Nanobody trials against a polymerase beta nucleotidyltransferase domain protein

The target was a polymerase beta nucleotidyltransferase domain-containing protein from Acetobacteraceae.

Target sequence: MQTMIIGEKRERALSGEIQANAVERRRHNNQRAHDLLAGEPKLKTLVALAKKQLKAKQVWIFGSRANGTNRSDSDWDIFLVLPNTATDNDLNPVTTWSIGRSAGLIADVVAERDIEVRSAINVPNTLSYVLHREGVRVA

Starting nanobody (the binder, numbered sequentially and not by an antibody scheme): QLQLVESGGGLVQAGGSMRLSCAASRNIGKASMGWHRQAPGKQRELVAKIFSRYTLYADSVKGRFTISRDNTKNTVYLQMNSLKVEDTAVYYCAALVKSENKPYWGQGTQVTVSS

A model of the two together, with the target as the first chain:
């Protein structure tokens, strides 16, 4: 009885803390995304092209520009979450590099299907794991 | 002007291991590098990519293959463990030289996994 009541209170408190942390992370992400997009207009162009040409569901910035450790000449590291219907050609590095080229942004653009991203969120040493902890979602 | 040379391919039994190497002909800085493969009658597919401090693997190879890079030798490696017959393909090294915004491909090395 005592343990169940204590465990239930802890679970409720943890749930509330998790939800409050999620709101704070979203607010922080939105501010960072706004700053990145305002600071680099070509990033807005890249987002539009990824959505138009590849039907991208999400666009993420990761690496040094996401965590603020970048230099002014640092690379852009961009991750595209594509629909599960995306073809192997859509994932081809020539296709993803052409998005950056068309936007005029020198970037390393990688793409993966939504289901693959979701399945790896809690798998250490995957990009999905890092994106959801250190990345900035800009679309 | 950039040449990528794959090596290490050949014949291996299922369950075996093999390591592929890809040497770049010059220092390419912080280029992102990776491995693709093409089985007969199929489109070329991404196997593994290393860029910045991150790696990306195809689902079919996660847990079995490991990509690594030695920047002092301008070389990227693919360690392939627990090989399966369906891993049989020509494996191609690829590099994106970001200052040129241009992809480069190697000539490929055959990997054949026999049961």

All structures and binding effects described here were predicted, not measured.

Trial 1. S52G in CDR2 and N101Y in CDR3 together scored about level with the starting design. Neither version could be placed reliably on the target, so there were no contacts to compare. The starting design remained the parent, the design on which the next mutations were made.

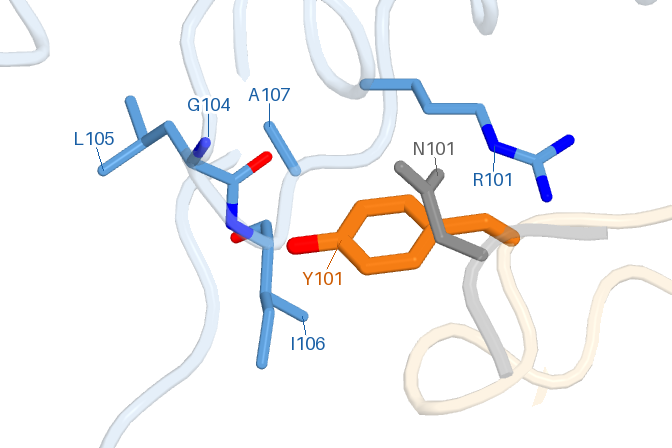
N101Y with the old side chain in gray, the new one in orange and target residues, including Arg101, Leu105 and Ile106, in blue. Throughout, dashed lines are the polar contacts of just the one model drawn; the text counts only contacts that most of the models share.

Trial 2. N101D in CDR3 gave a predicted gain and was carried forward. The binder now had a defined position, with its Asp101 brushing Trp97 and Arg101 on a target helix. Aspartate is about the size of asparagine but negatively charged, so attraction to the target arginine was a plausible cause.

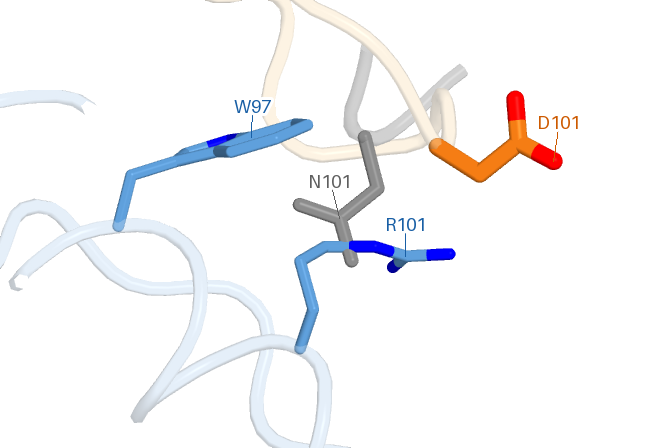
N101D beside target Trp97 and Arg101, with the old binder laid onto the new pose.

Trial 3. S52L in CDR2 with K98R in CDR3 scored far below the parent. Binder Ser52 had made no stable contact, whereas Lys98 had formed salt bridges with target Asp75 and Asp108. The variant had no reliable placement, so contacts could not show whether either mutation or their combination was responsible. Both were dropped.

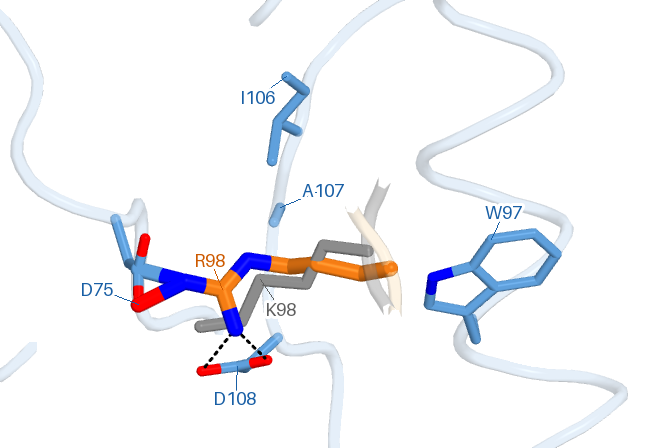
K98R with target Asp75, Trp97, Ile106, Ala107 and Asp108.

Trial 4. F51V in CDR2, paired with the CDR3 reversion D101N, came out behind in the prediction and was discarded. Binder Phe51 had rested against target Phe62, Asp108 and Val110, but the variant's position was uncertain. A smaller side chain there and the missing charge near target Arg101 could each have contributed.

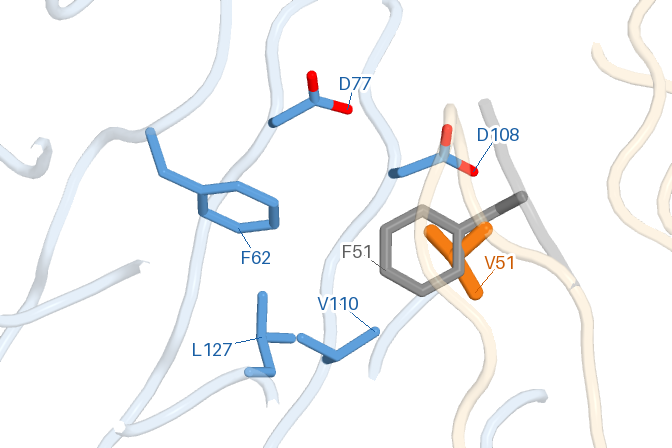
F51V near target Phe62, Asp108 and Val110, with the variant laid onto the parent's pose.

Trial 5. F51I alone was predicted to weaken binding, and the parent stood. With isoleucine replacing the ring that lay against target Phe62, Asp108 and Val110, the binder no longer docked convincingly. This particular parent apparently depended on the phenylalanine, perhaps because it had little support elsewhere.

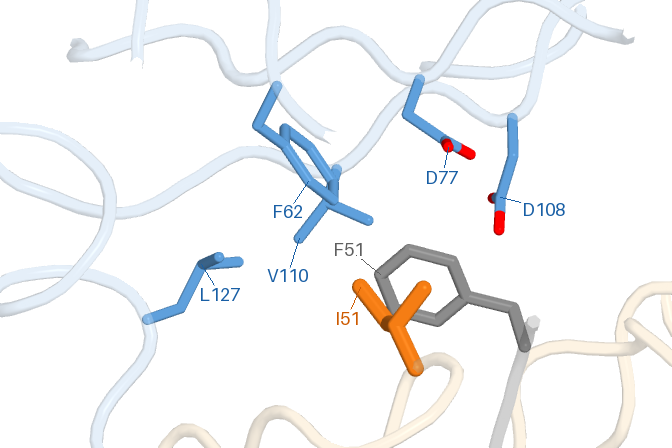
F51I among target Phe62, Asp77, Asp108, Val110 and Leu127.

Trial 6. Y54M in CDR2 and L96H in CDR3 produced a large predicted loss and were not kept. Binder Tyr54 had packed against target Phe62 and Leu127, and binder Leu96 against target Pro93 and Trp97. No dependable complex remained. Removing a ring from one hydrophobic patch or bringing a polar histidine to the other may have been costly.

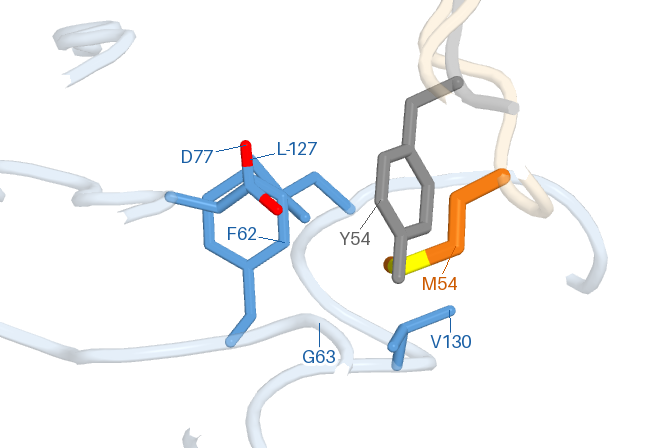
Y54M with target Phe62, Gly63, Leu127 and Val130.

Trial 7. With L56I in CDR2 and P103Y in CDR3, the modelled interface improved, giving a new parent. Both positions kept their target partners: Val110 and Leu127 for Ile56, Val94 and Trp97 for Tyr103. The binder shifted, however, so that its Ser32 hydrogen-bonded to target Asp108 and its Tyr54 to the backbone of target Gly63. These bonds, and perhaps tyrosine's broader packing surface, seemed to outweigh the costs: binder Lys98 and Glu100 lost backbone hydrogen bonds to target Arg101, and binder Asp59 approached the similarly charged target Glu112.

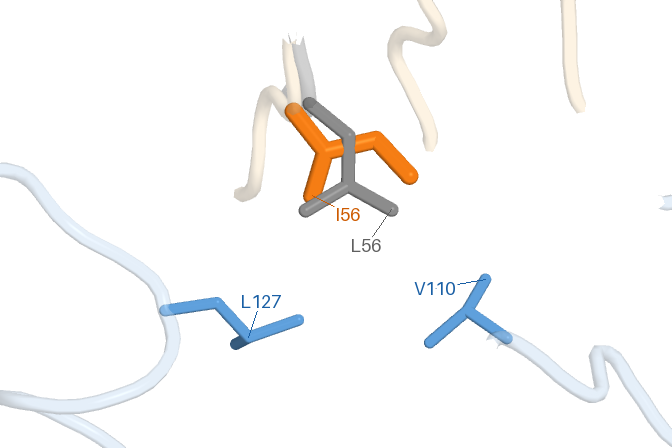
L56I beside target Val110 and Leu127.

Trial 8. Y54L scored below the parent and was dropped. Leucine still touched target Phe62, Leu127 and Val130 but lost the contact and hydrogen bond with Gly63. Binder Lys98 also lost its salt bridge to target Asp108, although binder Lys62 gained one to target Glu116. Hydrophobic character alone appeared insufficient to replace tyrosine's reach and hydroxyl group.

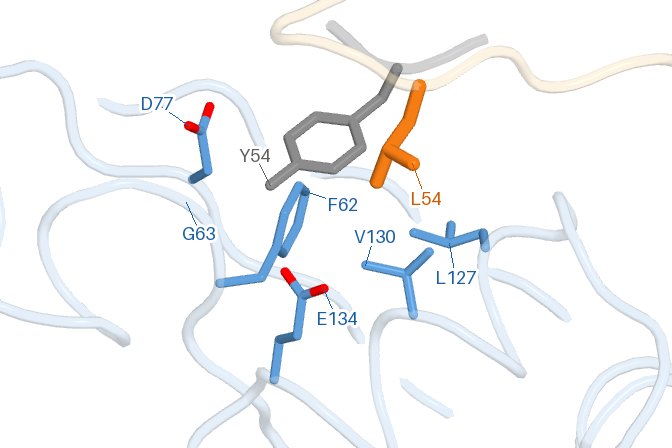
Y54L with target Phe62, Gly63, Leu127 and Val130.

Trial 9. Y103F was predicted to weaken binding, so tyrosine stayed. Phenylalanine remained on target Trp97 but exchanged Val94 for Pro93. Elsewhere, the bond from binder Tyr54 to target Gly63 and the salt bridge from binder Lys98 to target Asp108 disappeared. Removing just a hydroxyl may have reseated the ring enough to disturb distant contacts.

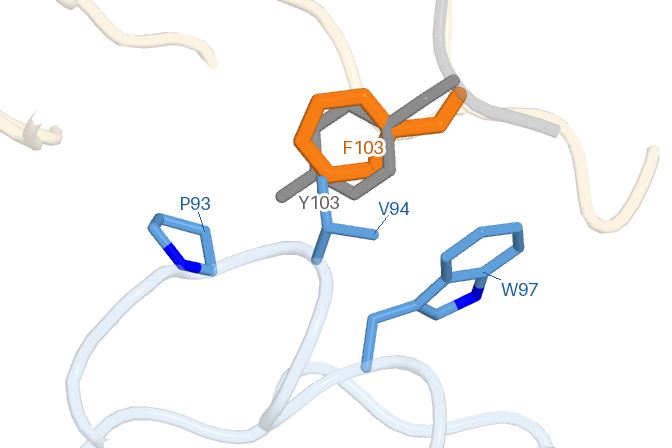
Y103F against target Pro93, Val94 and Trp97.

Trial 10. K98R and K102R, both in CDR3, came out ahead in the prediction and entered the parent. Binder Arg98 kept the salt bridges to target Asp75 and Asp108 and added Asp77, while binder Arg102, like the lysine before it, only grazed target Trp97. Binder Leu96 and Asp101 gained packing on target Asp108 and Ile106, respectively, though binder Tyr54 lost its bond to target Gly63 and binder Ile56 left target Leu127. Arginine's broad charged group plausibly suited the aspartate cluster, but the mutations were not tested separately.

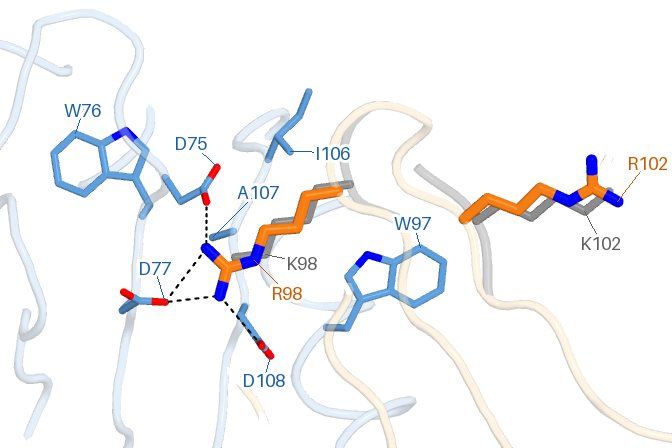
K98R and K102R with target Asp75, Asp77, Trp97 and Asp108.

Trial 11. After S32D in CDR1 and R102G in CDR3, the modelled interface deteriorated sharply, and the parent was retained. Binder Ser32 had hydrogen-bonded to target Asp108, which an aspartate would be expected to repel. Binder Arg102 had little contact to lose, but glycine could have loosened its loop. Either effect might explain why the variant found no clear position.

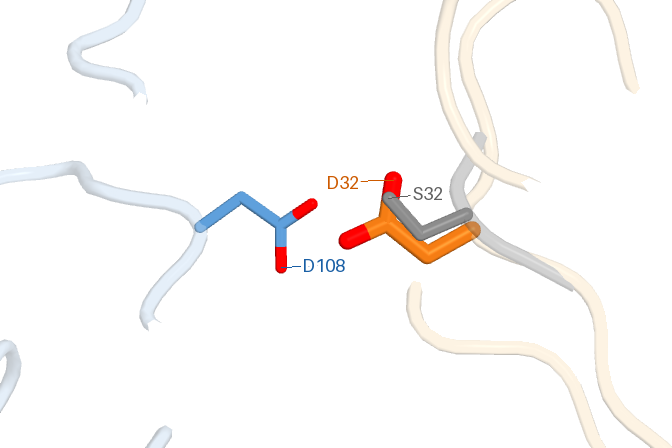
S32D beside target Asp108.

Trial 12. S32Y on its own scored far below the parent and was rejected. The binder could no longer be placed with confidence. Tyrosine also carries a hydroxyl, but at the end of a bulky ring, which probably could not fit where serine had bonded to target Asp108.

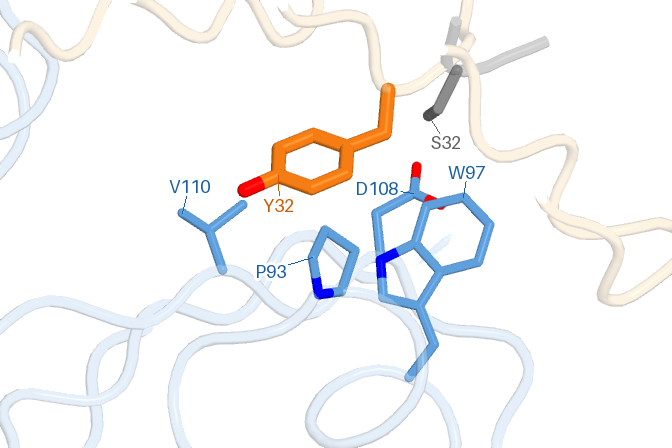
S32Y among target Pro93, Trp97, Asp108 and Val110.

Trial 13. S32Y combined with F51H gave a large predicted loss, leaving the parent unchanged. Binder Phe51 had lain against target Phe62 and Val110, and the variant had no trustworthy placement. Because S32Y alone had done similar damage, the result showed only that histidine did not rescue it.

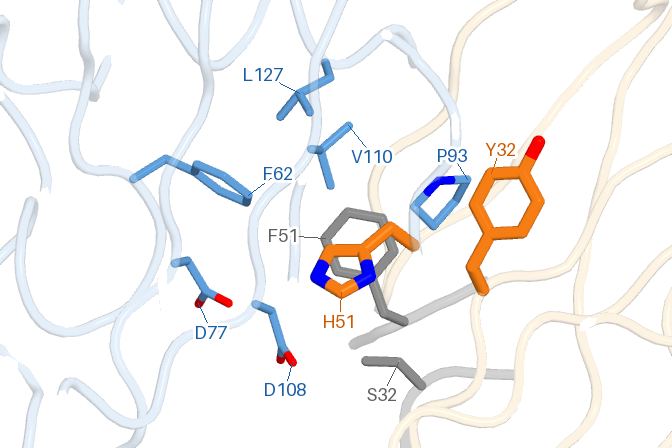
F51H and S32Y with target Phe62, Pro93, Asp108 and Val110.

Trial 14. K30R in CDR1 and R98W in CDR3 came out far behind in the prediction and were discarded. Binder Lys30 had only skimmed target Asp75, and arginine preserved its charge. Tryptophan, however, could not replace the salt bridges from binder Arg98 to target Asp75, Asp77 and Asp108, the likelier reason that no convincing complex emerged.

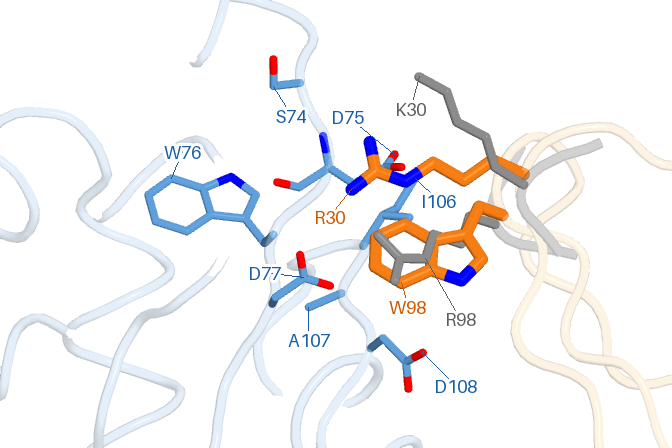
R98W and K30R near target Asp75, Asp77 and Asp108, with the variant laid onto the parent's pose.

Trial 15. Y54W with Y103M was predicted to weaken binding greatly, and both tyrosines stayed. Binder Tyr54 had covered target Phe62, Leu127 and Val130, and binder Tyr103 had met target Val94 and Trp97. The variant's position was unresolved. Tryptophan may have been too bulky at the first site, or methionine a poor substitute for a ring at the second.

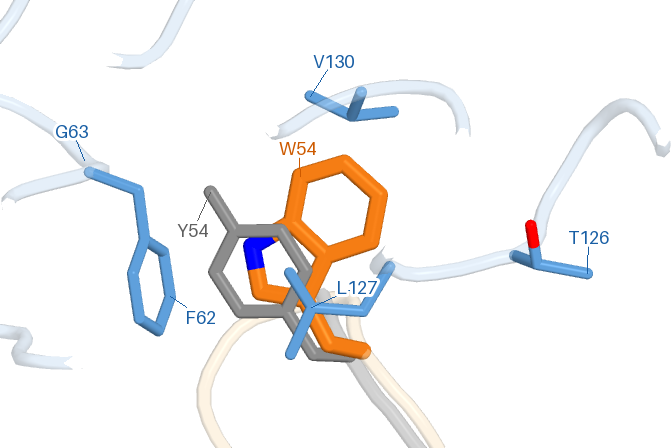
Y54W with target Phe62, Gly63, Leu127 and Val130.

Trial 16. F51I and Y103W together scored above the parent and were carried forward. Binder Ile51 kept target Phe62 and Val110 and added Asp108, while binder Trp103 spread over target Pro93 as well as Val94 and Trp97. Binder Asp59 traded its unfavorable closeness to target Glu112 for a salt bridge with target Arg113, and binder Ile56 now packed against that glutamate. Since F51I alone had lost ground in trial 5, its effect apparently depended on context, whether the larger ring at 103 or the mutations adopted in between.

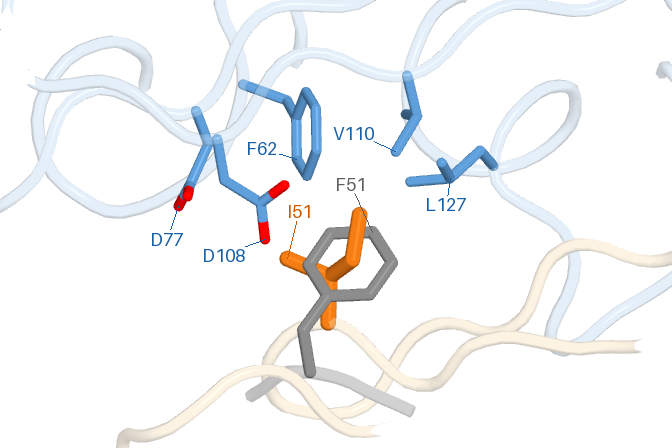
F51I with target Phe62, Asp77, Asp108, Val110 and Leu127.

Trial 17. R53E in CDR2 and W103F in CDR3 brought a large predicted loss and were dropped. Binder Arg53 had formed a salt bridge with target Glu134, whereas Glu53 found no lasting partner. Binder Phe103 still touched target Pro93, Val94 and Trp97, but binder Leu46 and Lys49 came away from that proline. Both the reversed charge and the smaller ring could have contributed.

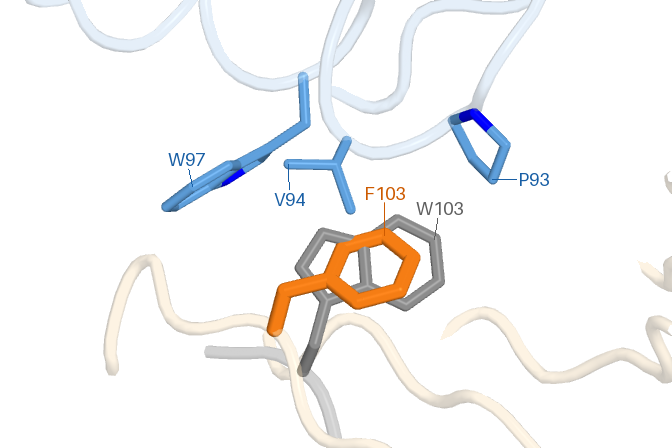
W103F against target Pro93, Val94 and Trp97.

Trial 18. G29A in CDR1 and S52L in CDR2 were predicted to strengthen binding and were kept. Binder position 29 had no stable target contact before or after. Leu52, unlike the serine it replaced, packed against target Phe62 and Asp77. That added packing was the visible explanation, although alanine might also have steadied CDR1. Like K98R, S52L had been part of the loss in trial 3, again suggesting that the surrounding sequence mattered.

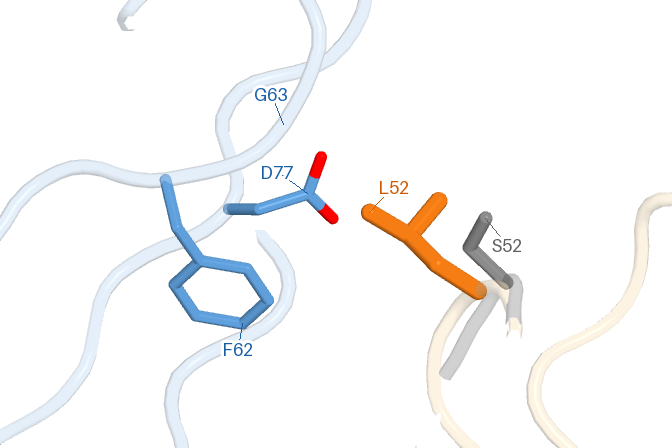
S52L beside target Phe62, Gly63 and Asp77.

The design from trial 18 was the best overall. It scored far above the start, had a confidently predicted interface, and carried G29A, F51I, S52L, L56I, K98R, N101D, K102R and P103W.

Final sequence: QLQLVESGGGLVQAGGSMRLSCAASRNIAKASMGWHRQAPGKQRELVAKIILRYTIYADSVKGRFTISRDNTKNTVYLQMNSLKVEDTAVYYCAALVRSEDRWYWGQGTQVTVSS

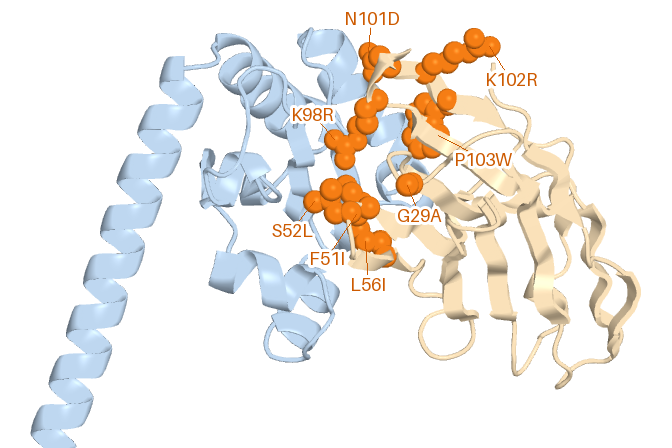
The whole final complex, with the target in pale blue, the binder in pale orange and side chains that differ from the start as orange spheres.

The predictions favored a binder that covered two hydrophobic patches and complemented an acidic cluster. At target Pro93, Val94 and Trp97, they favored a large aromatic side chain at binder position 103, ultimately tryptophan, supported by Leu96 and the framework residues His36, Leu46 and Trp105. Beside it they favored a negative charge at binder position 101, where aspartate finally formed a salt bridge with target Arg101 and a hydrogen bond with target Trp97. The other patch, target Phe62, Val110, Leu127 and Val130, was best served by CDR2, with tyrosine at 54 and branched hydrophobic side chains at 51, 52 and 56.

At target Asp75, Asp77 and Asp108, the predictions favored positive charge and a small hydrogen-bond donor. In the final model, binder Arg98 paired with target Asp75 and Asp77, while binder Lys49 and Ser32 engaged target Asp108. The binder framework added salt bridges from Asp59 to target Arg113 and from Lys62 to target Glu112 and Glu116.

Single mutations argued against tyrosine at binder position 32, leucine at 54 and phenylalanine at 103. Paired mutations argued, less certainly, against acids at 32 or 53, histidine at 96 and loss of the positive charge at 98. Ile51, Leu52 and Arg98 each appeared in a predicted loss before joining a predicted gain, so the predictions also favored retrying chemically sensible mutations once the rest of the interface had changed.